Engineer: The site on this Escherichia coli glycosyltransferase family 4 protein is mostly helical, with leucine, isoleucine and cysteine set among asparagines and aspartates. How does a 72-residue minibinder cover the greasy atoms without stranding the polar ones?

The target: MVAKKFNNINGEIKFVFIGRLHSQKGVDRALKYIHLFKKQHEEIRFDIYGPDEGELNNIINKVNKLGLQDKVVYKGVVDNNKVNDILTQYDFYLQFSHFEGMAMSVVDAMQVGVIPIVNNVGEIPNYVKNNINGIILDDKKLGDENYLNLNISCLLNIIKNDGGYFLYNIA

The starting binder: MSKKLSPKAKMVAEAIESFIKGQGLENIYKSSKEEKKKYFSELLDKYADLFEDSFGVLPEDIEALKEFFKNR

Co-folded model of the target and the binder:
């Protein structure tokens, strides 16, 4: 059982992705989510780590197109032995892969108390249960902006009023 | 008789109001009761699974929310 307390909702909410920057990992979809999230809660940070495997220029271009230059930063490649120390600095691990097997990066984040915000692909639904130990979105609905905005509104309401402790204490 | 919103249904109501404000759709509140009932009933029905998963609301909470927003 892992218990983590969210920072004050009026403070900065910190998101992270660590992994290969390949289109399969869906960082562009994570950027869309961050864009919508910022409209509801402006104090955010999204840091992206990992080796470029063809997606970095697309990520940079989308950050610029969405006006996210002050909120999203590419932090470069990190050694495996430092990943856990980096992860503990963040509130949420954000990953919307197009497909996965086990998604070990999500498991790694959960093991150090970082709350996953993920989609229901591969084996992820077997170990992330919505509003128990993470936030799991319906992959089929990631194109529905109302779905995303309502999901974000629900999450922020949970964090602000009393549900934030619920997410930590049940895991 | 109308029922008061449960604590969980109040959280859904707050999330929906935040959504409306964030989308710039506040003019819906100036609409007729019929238009509000239609809009919010469709929203609540379409995304009922999201609200149930997020807050643990029951079908009776969804119906109470429809009445709440009709009168909002």
């Amino acid at each position: 059982m892992v218990a983590k307390k969210f920072n004050n909702i009026n403070g900065e909410i910190k998101f992270v992705f660590i992994g290969r920057l390949h289109s399969q990992k869906g960082v562009d979809r994570a950027l869309k989510y961050i864009h919508l999230f910022k409209k509801q809660h402006e104090e955010i940070r999204f840091d992206i780590y990992g080796p470029d495997e063809g997606e970095l220029n697309n990520i940079i271009n989308k950050v610029n197109k969405l006006g996210l230059q002050d909120k999203v930063v590419y932090k470069g490649v990190v050694d495996n032995n430092k990943v856990n120390d980096i992860l503990t600095q963040y509130d949420f691990y954000l990953q919307f892969s197009h497909f996965e097997g086990m998604a070990m990066s999500v498991v790694d984040a959960m093991q150090v108390g970082v709350i996953p915000i993920v989609n229901n692909v591969g084996e992820i639904p077997n170990y992330v249960k919505n509003n128990i130990n993470g936030i799991i979105l319906d992959d089929k609905k990631l194109g529905d902006e109302n779905y995303l905005n309502l999901n974000i509104s629900c999450l922020l309401n949970i964090i602000k009023n009393d549900g934030g402790y619920f997410l930590y204490n049940i895991a | 008789m109308s029922k008061k919103l449960s604590p969980k249904a109040k959280m859904v109501a707050e999330a929906i109001e935040s959504f409306i404000k964030g989308q710039g759709l506040e003019n819906i509140y100036k609409s007729s009761k019929e238009e509000k009932k239609k809009y919010f009933s469709e929203l609540l029905d379409k995304y009922a699974d999201l609200f149930e998963d997020s807050f643990g609301v029951l079908p009776e909470d969804i119906e109470a929310l429809k009445e709440f927003f009709k009168n909002r």

Analyst: It meets the site with helices 1 and 3. Every structure and outcome here is computed, and none is measured.

Engineer: The first round is A15V, on binder helix 1, where alanine rests against target S153 and C154. Give me a call: keep, cut, or indifferent?

Analyst: Keep; predicted binding improves, and this becomes the incumbent. Valine also reaches target N157, and binder L50 gains contact with C154. The added methyl groups probably fill spare room.

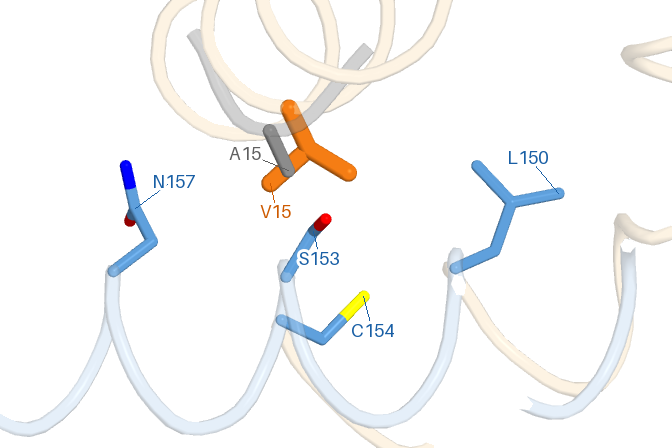
A15V beside target S153, C154 and N157, with the old side chain gray, the new one orange and target residues blue. Throughout, dashed lines are the polar contacts of just the one model drawn; the description keeps to bonds found in a majority of the models.

Engineer: Next, Y47V with L50Q, on helix 3. Y47 hydrogen-bonds to target D144 and lies against N146, Y147 and L150; L50 touches L150, N151 and C154. Does the pair bind better?

Analyst: No, predicted binding is far worse, and no reliable binding mode emerges. Losing a ring and making a leucine polar plausibly strips the cover from L150, but the edits' shares can't be separated.

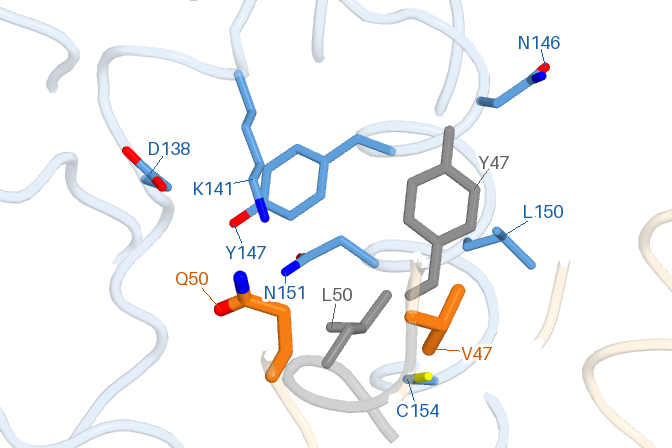
Y47V and L50Q laid onto the earlier pose, near target N146, Y147, L150, N151 and C154.

Engineer: Binder Q23, on helix 1, grazes target N146 and N149, while F51, on helix 3, sits against L150 and C154. Say whether Q23E with F51A hurts or helps.

Analyst: It hurts predicted binding badly, again leaving the complex uncertain. Removing the ring could hollow out the nonpolar center, though the new charge may contribute too.

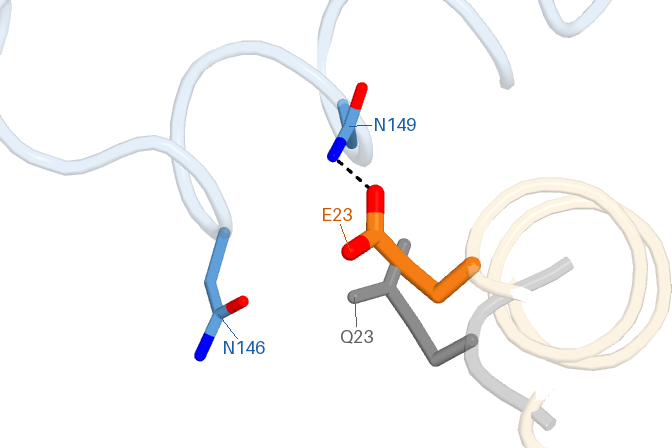
Q23E with target N146 and N149.

Engineer: Binder F19, on helix 1, contacts target N146, N149 and L150. Is F19Y better, worse, or the same as the incumbent?

Analyst: Far worse, as modelled. Tyrosine keeps those neighbors and hydrogen-bonds to N146, and binder K46 gains a salt bridge with target D144. The contacts don't explain the loss; perhaps the hydroxyl gives up more in shedding water than it recovers.

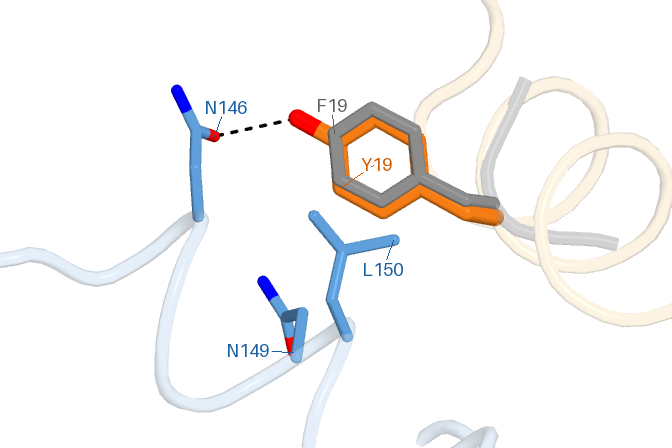
F19Y with target N146, N149 and L150.

Engineer: In the incumbent, K46 on helix 3 only brushes target D144. Your call on K46E?

Analyst: Indifferent; predicted binding is about flat, so lysine stays. Glutamate puts like charges close together, but water may screen them at the edge of the interface.

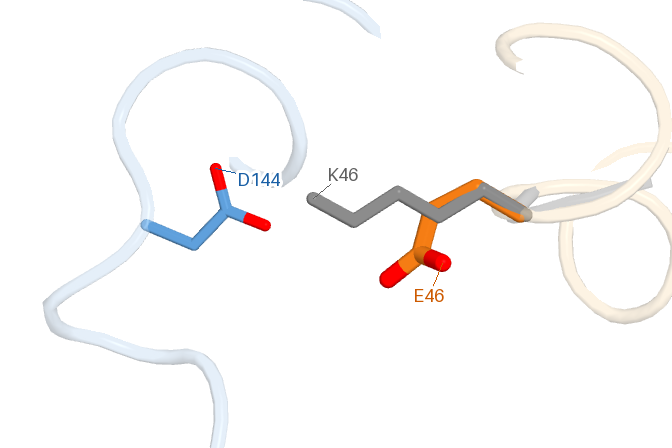
K46E with target D144.

Engineer: Binder S54, on helix 3, touches target C154. Does S54V make binding stronger?

Analyst: No, it is predicted to bind worse. Valine still meets C154, but binder D53 loses its backbone hydrogen bond to target N131, and binder F55 loses I158. A branch so near the backbone may displace this end of the helix.

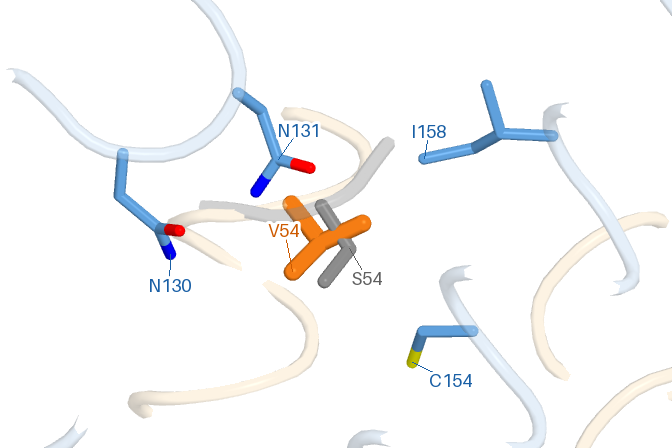
S54V with target N130, N131, C154 and I158.

Engineer: Back to binder Y47, with its bond to target D144 and its ring against N146, Y147 and L150. Does Y47I hurt or help?

Analyst: It hurts heavily in the prediction, which finds no dependable placement for the binder. Being nonpolar seems insufficient here: isoleucine has neither the flat face nor the reach of tyrosine.

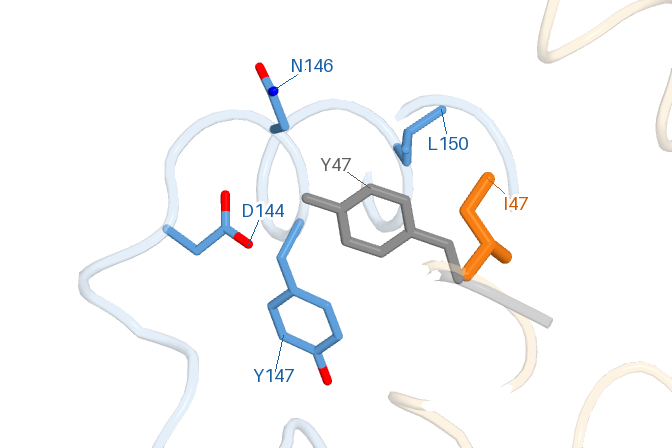
Y47I laid onto the earlier pose, with target D144, N146, Y147 and L150.

Engineer: Now Y47I with F55S. Besides that same tyrosine, this replaces a helix 3 ring touching target C154, N157 and I158. Better, worse, or the same?

Analyst: Far worse by prediction, and the binder sits differently. I47 retains only L150, and S55 just skims N146. Both ends of the helix's aromatic face are gone, but Y47I alone is already very damaging, so the cost of F55S is unclear.

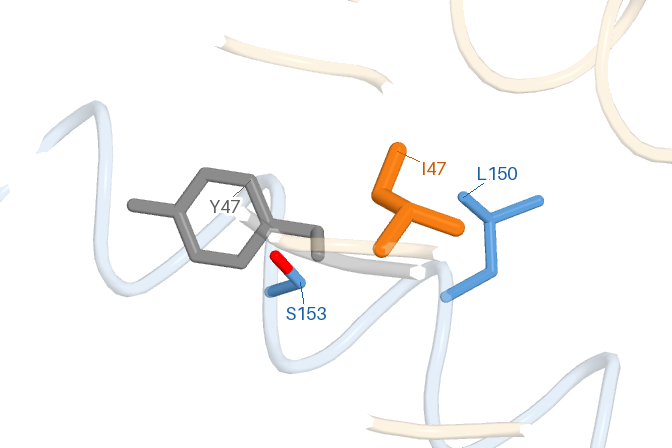
Y47I with target L150 and S153, the old binder laid onto the new pose.

Engineer: Y47F removes only the hydroxyl that bonds to target D144. Keep, cut, or indifferent?

Analyst: Cut; computed binding worsens, though less than with isoleucine. The ring still meets N146, Y147 and L150, but the hydrogen bond is gone, and a new salt bridge from binder K46 to D144 doesn't make up for it. I infer that ring and hydroxyl both contribute.

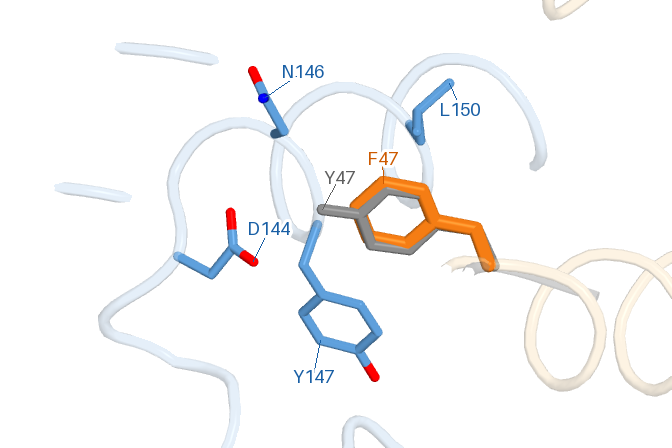
Y47F with target D144, N146, Y147 and L150.

Engineer: Binder V15 touches target S153, C154 and N157, and F51 covers L150 and C154. Does V15S with F51M bind better?

Analyst: No, predicted binding falls. Serine hydrogen-bonds to N157, methionine keeps the ring's neighbors, and binder M11 gains contacts with N157 and N161. However, binder L50 loses C154 and F55 loses N157. The center probably fits less snugly, through either edit or both.

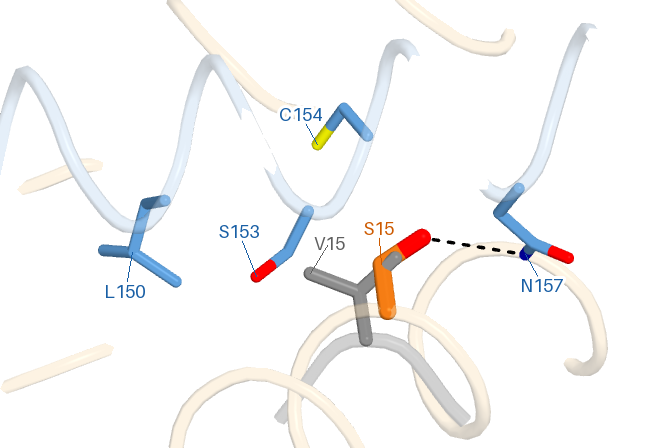
V15S with target L150, S153, C154 and N157.

Engineer: Say whether F19Y with S54I hurts or helps. Binder F19 lies against target N146, N149 and L150, and S54 against C154.

Analyst: It hurts, with a large predicted loss. Y19 again bonds to N146. The backbone bond to target N131 passes from binder D53 to I54, L50 trades C154 for Y147, and F55 loses N157. F19Y alone could account for the result, so this says little about isoleucine.

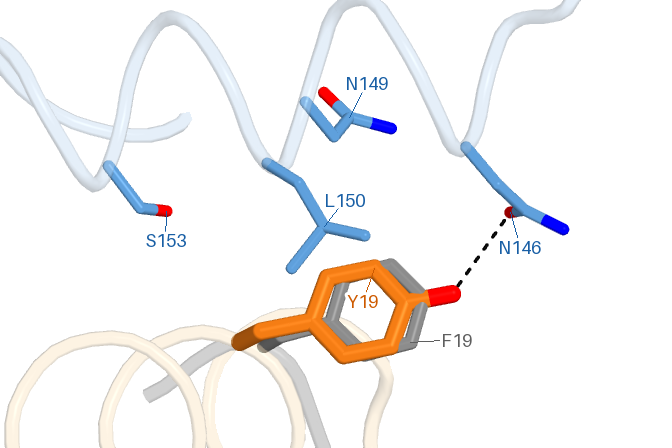
F19Y with target N146, N149, L150 and S153.

Engineer: Binder G22, on helix 1, has no consistent target partner. How does G22S compare with the incumbent?

Analyst: Better, in the prediction, so it joins A15V in a new incumbent. Serine reaches target Q40, extending the interface. It may also steady the helix, since glycine leaves a backbone unusually flexible.

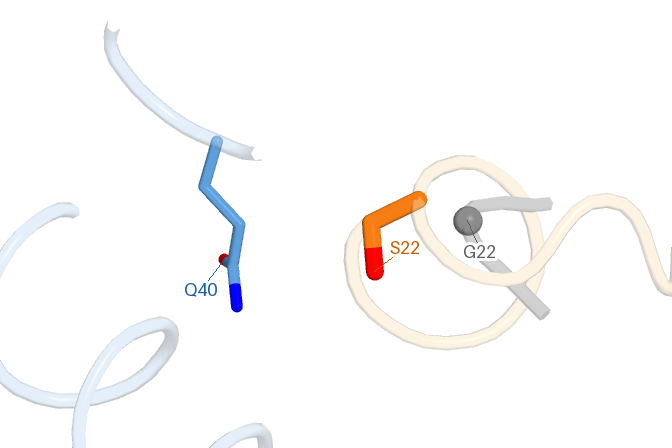
G22S with target Q40.

Engineer: V15I adds a carbon to the binder valine that sits against target S153, C154 and N157. What's the call?

Analyst: Cut; predicted binding worsens sharply. Isoleucine has the same neighbors, but binder E14 loses its hydrogen bond to N157. The space seems to take valine and no more, with extra bulk prying at the adjacent contact.

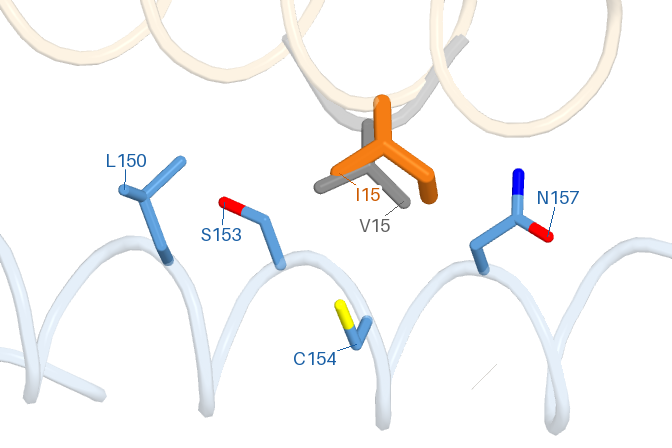
V15I with target L150, S153, C154 and N157.

Engineer: Next, E14K with V15A. Binder E14, on helix 1, hydrogen-bonds to target N157 and N161, and V15 meets S153, C154 and N157. Does binding go up?

Analyst: No, it is expected to drop. Lysine only grazes the asparagines, and alanine touches just C154. Binder L50 and F55 lose C154 and N157 respectively, despite gains elsewhere. Lysine can't accept hydrogen bonds as glutamate does, but undoing A15V could explain the drop by itself.

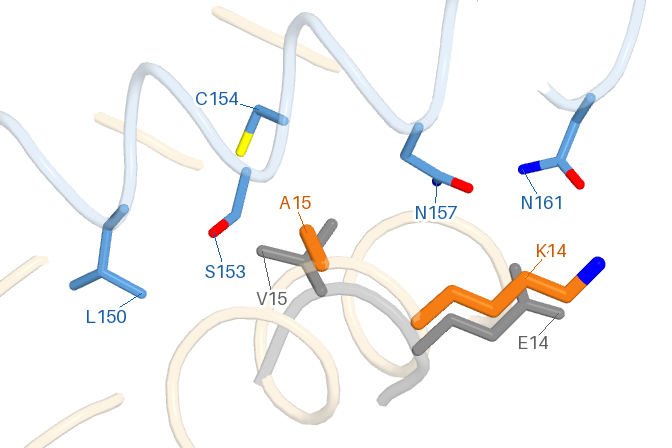
E14K and V15A with target S153, C154, N157 and N161.

Engineer: Binder K3 lies in a loop without a lasting target contact, and M11, on helix 1, brushes target N157. Does K3E with M11R hurt or help?

Analyst: It helps predicted binding, and both edits enter the incumbent. Arginine hydrogen-bonds to N157 and forms a salt bridge with target D162, while E3 stays clear of the target. A long, positive donor suits this amide and acid, making M11R the likelier cause, though it is never tried alone.

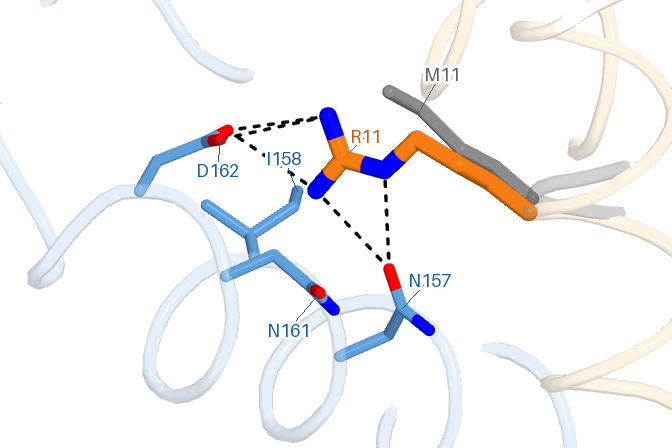
M11R with target N157, I158, N161 and D162.

Engineer: Binder S54 still touches target C154. Is S54L better, worse, or the same?

Analyst: About the same, as computed, so serine stays. Leucine adds contacts with target N130 and N131, including a backbone bond to N131, and binder Q23 meets N149. Branching farther out than valine may make it tolerable, but the extra contacts bring no clear gain.

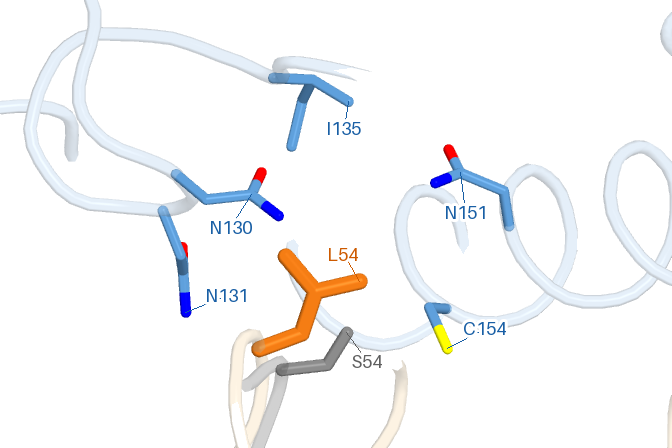
S54L with target N130, N131 and C154.

Engineer: In the incumbent, D53 on helix 3 lies against target N130 and hydrogen-bonds to it. Keep, cut, or indifferent on D53A?

Analyst: Indifferent; predicted binding is roughly level, and aspartate stays. The N130 contact goes, while the backbones of binder A53 and S54 bond to target N131. These loop contacts appear interchangeable.

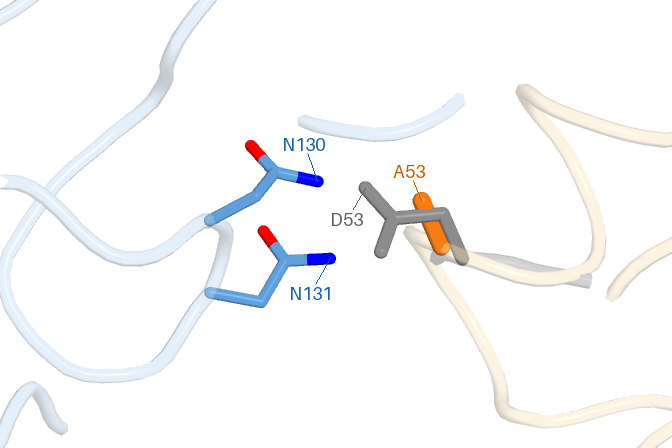
D53A with target N130 and N131.

Engineer: Which design is best overall?

Analyst: The one carrying K3E, M11R, A15V and G22S. Its predicted binding is far better than the start's, and its interface is modelled with confidence.

Its sequence: MSEKLSPKAKRVAEVIESFIKSQGLENIYKSSKEEKKKYFSELLDKYADLFEDSFGVLPEDIEALKEFFKNR

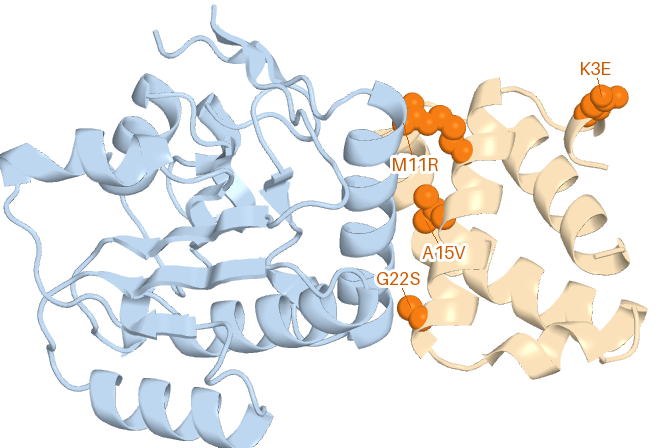
The final complex, target pale blue and binder pale orange, with side chains that differ from the start as orange spheres.

Engineer: So what does this target want from a binder?

Analyst: The predictions favor a closely fitted nonpolar center over target L150 and C154. Binder position 15 does best with valine, and 19 with phenylalanine rather than tyrosine. Position 47 wants tyrosine, offering a ring to L150 and a hydroxyl to D144. Binder L50, F51 and F55 complete the center and look worth retaining, although they change only in paired edits.

Around it, the predictions favor binder R11 reaching target N157 and D162, E14 bonding to N157, and S22 beside Q40, with the evidence for 11 and 14 also coming from pairs. Binder positions 46 and 53 tolerate the edits tried, and 54 accepts serine or leucine.

They argue against aliphatic residues at 47, isoleucine at 15, a hydroxyl on the ring at 19 and valine at 54. An added hydrogen bond or contact doesn't by itself mean better predicted binding; the side chain also has to fit without unsettling its neighbors.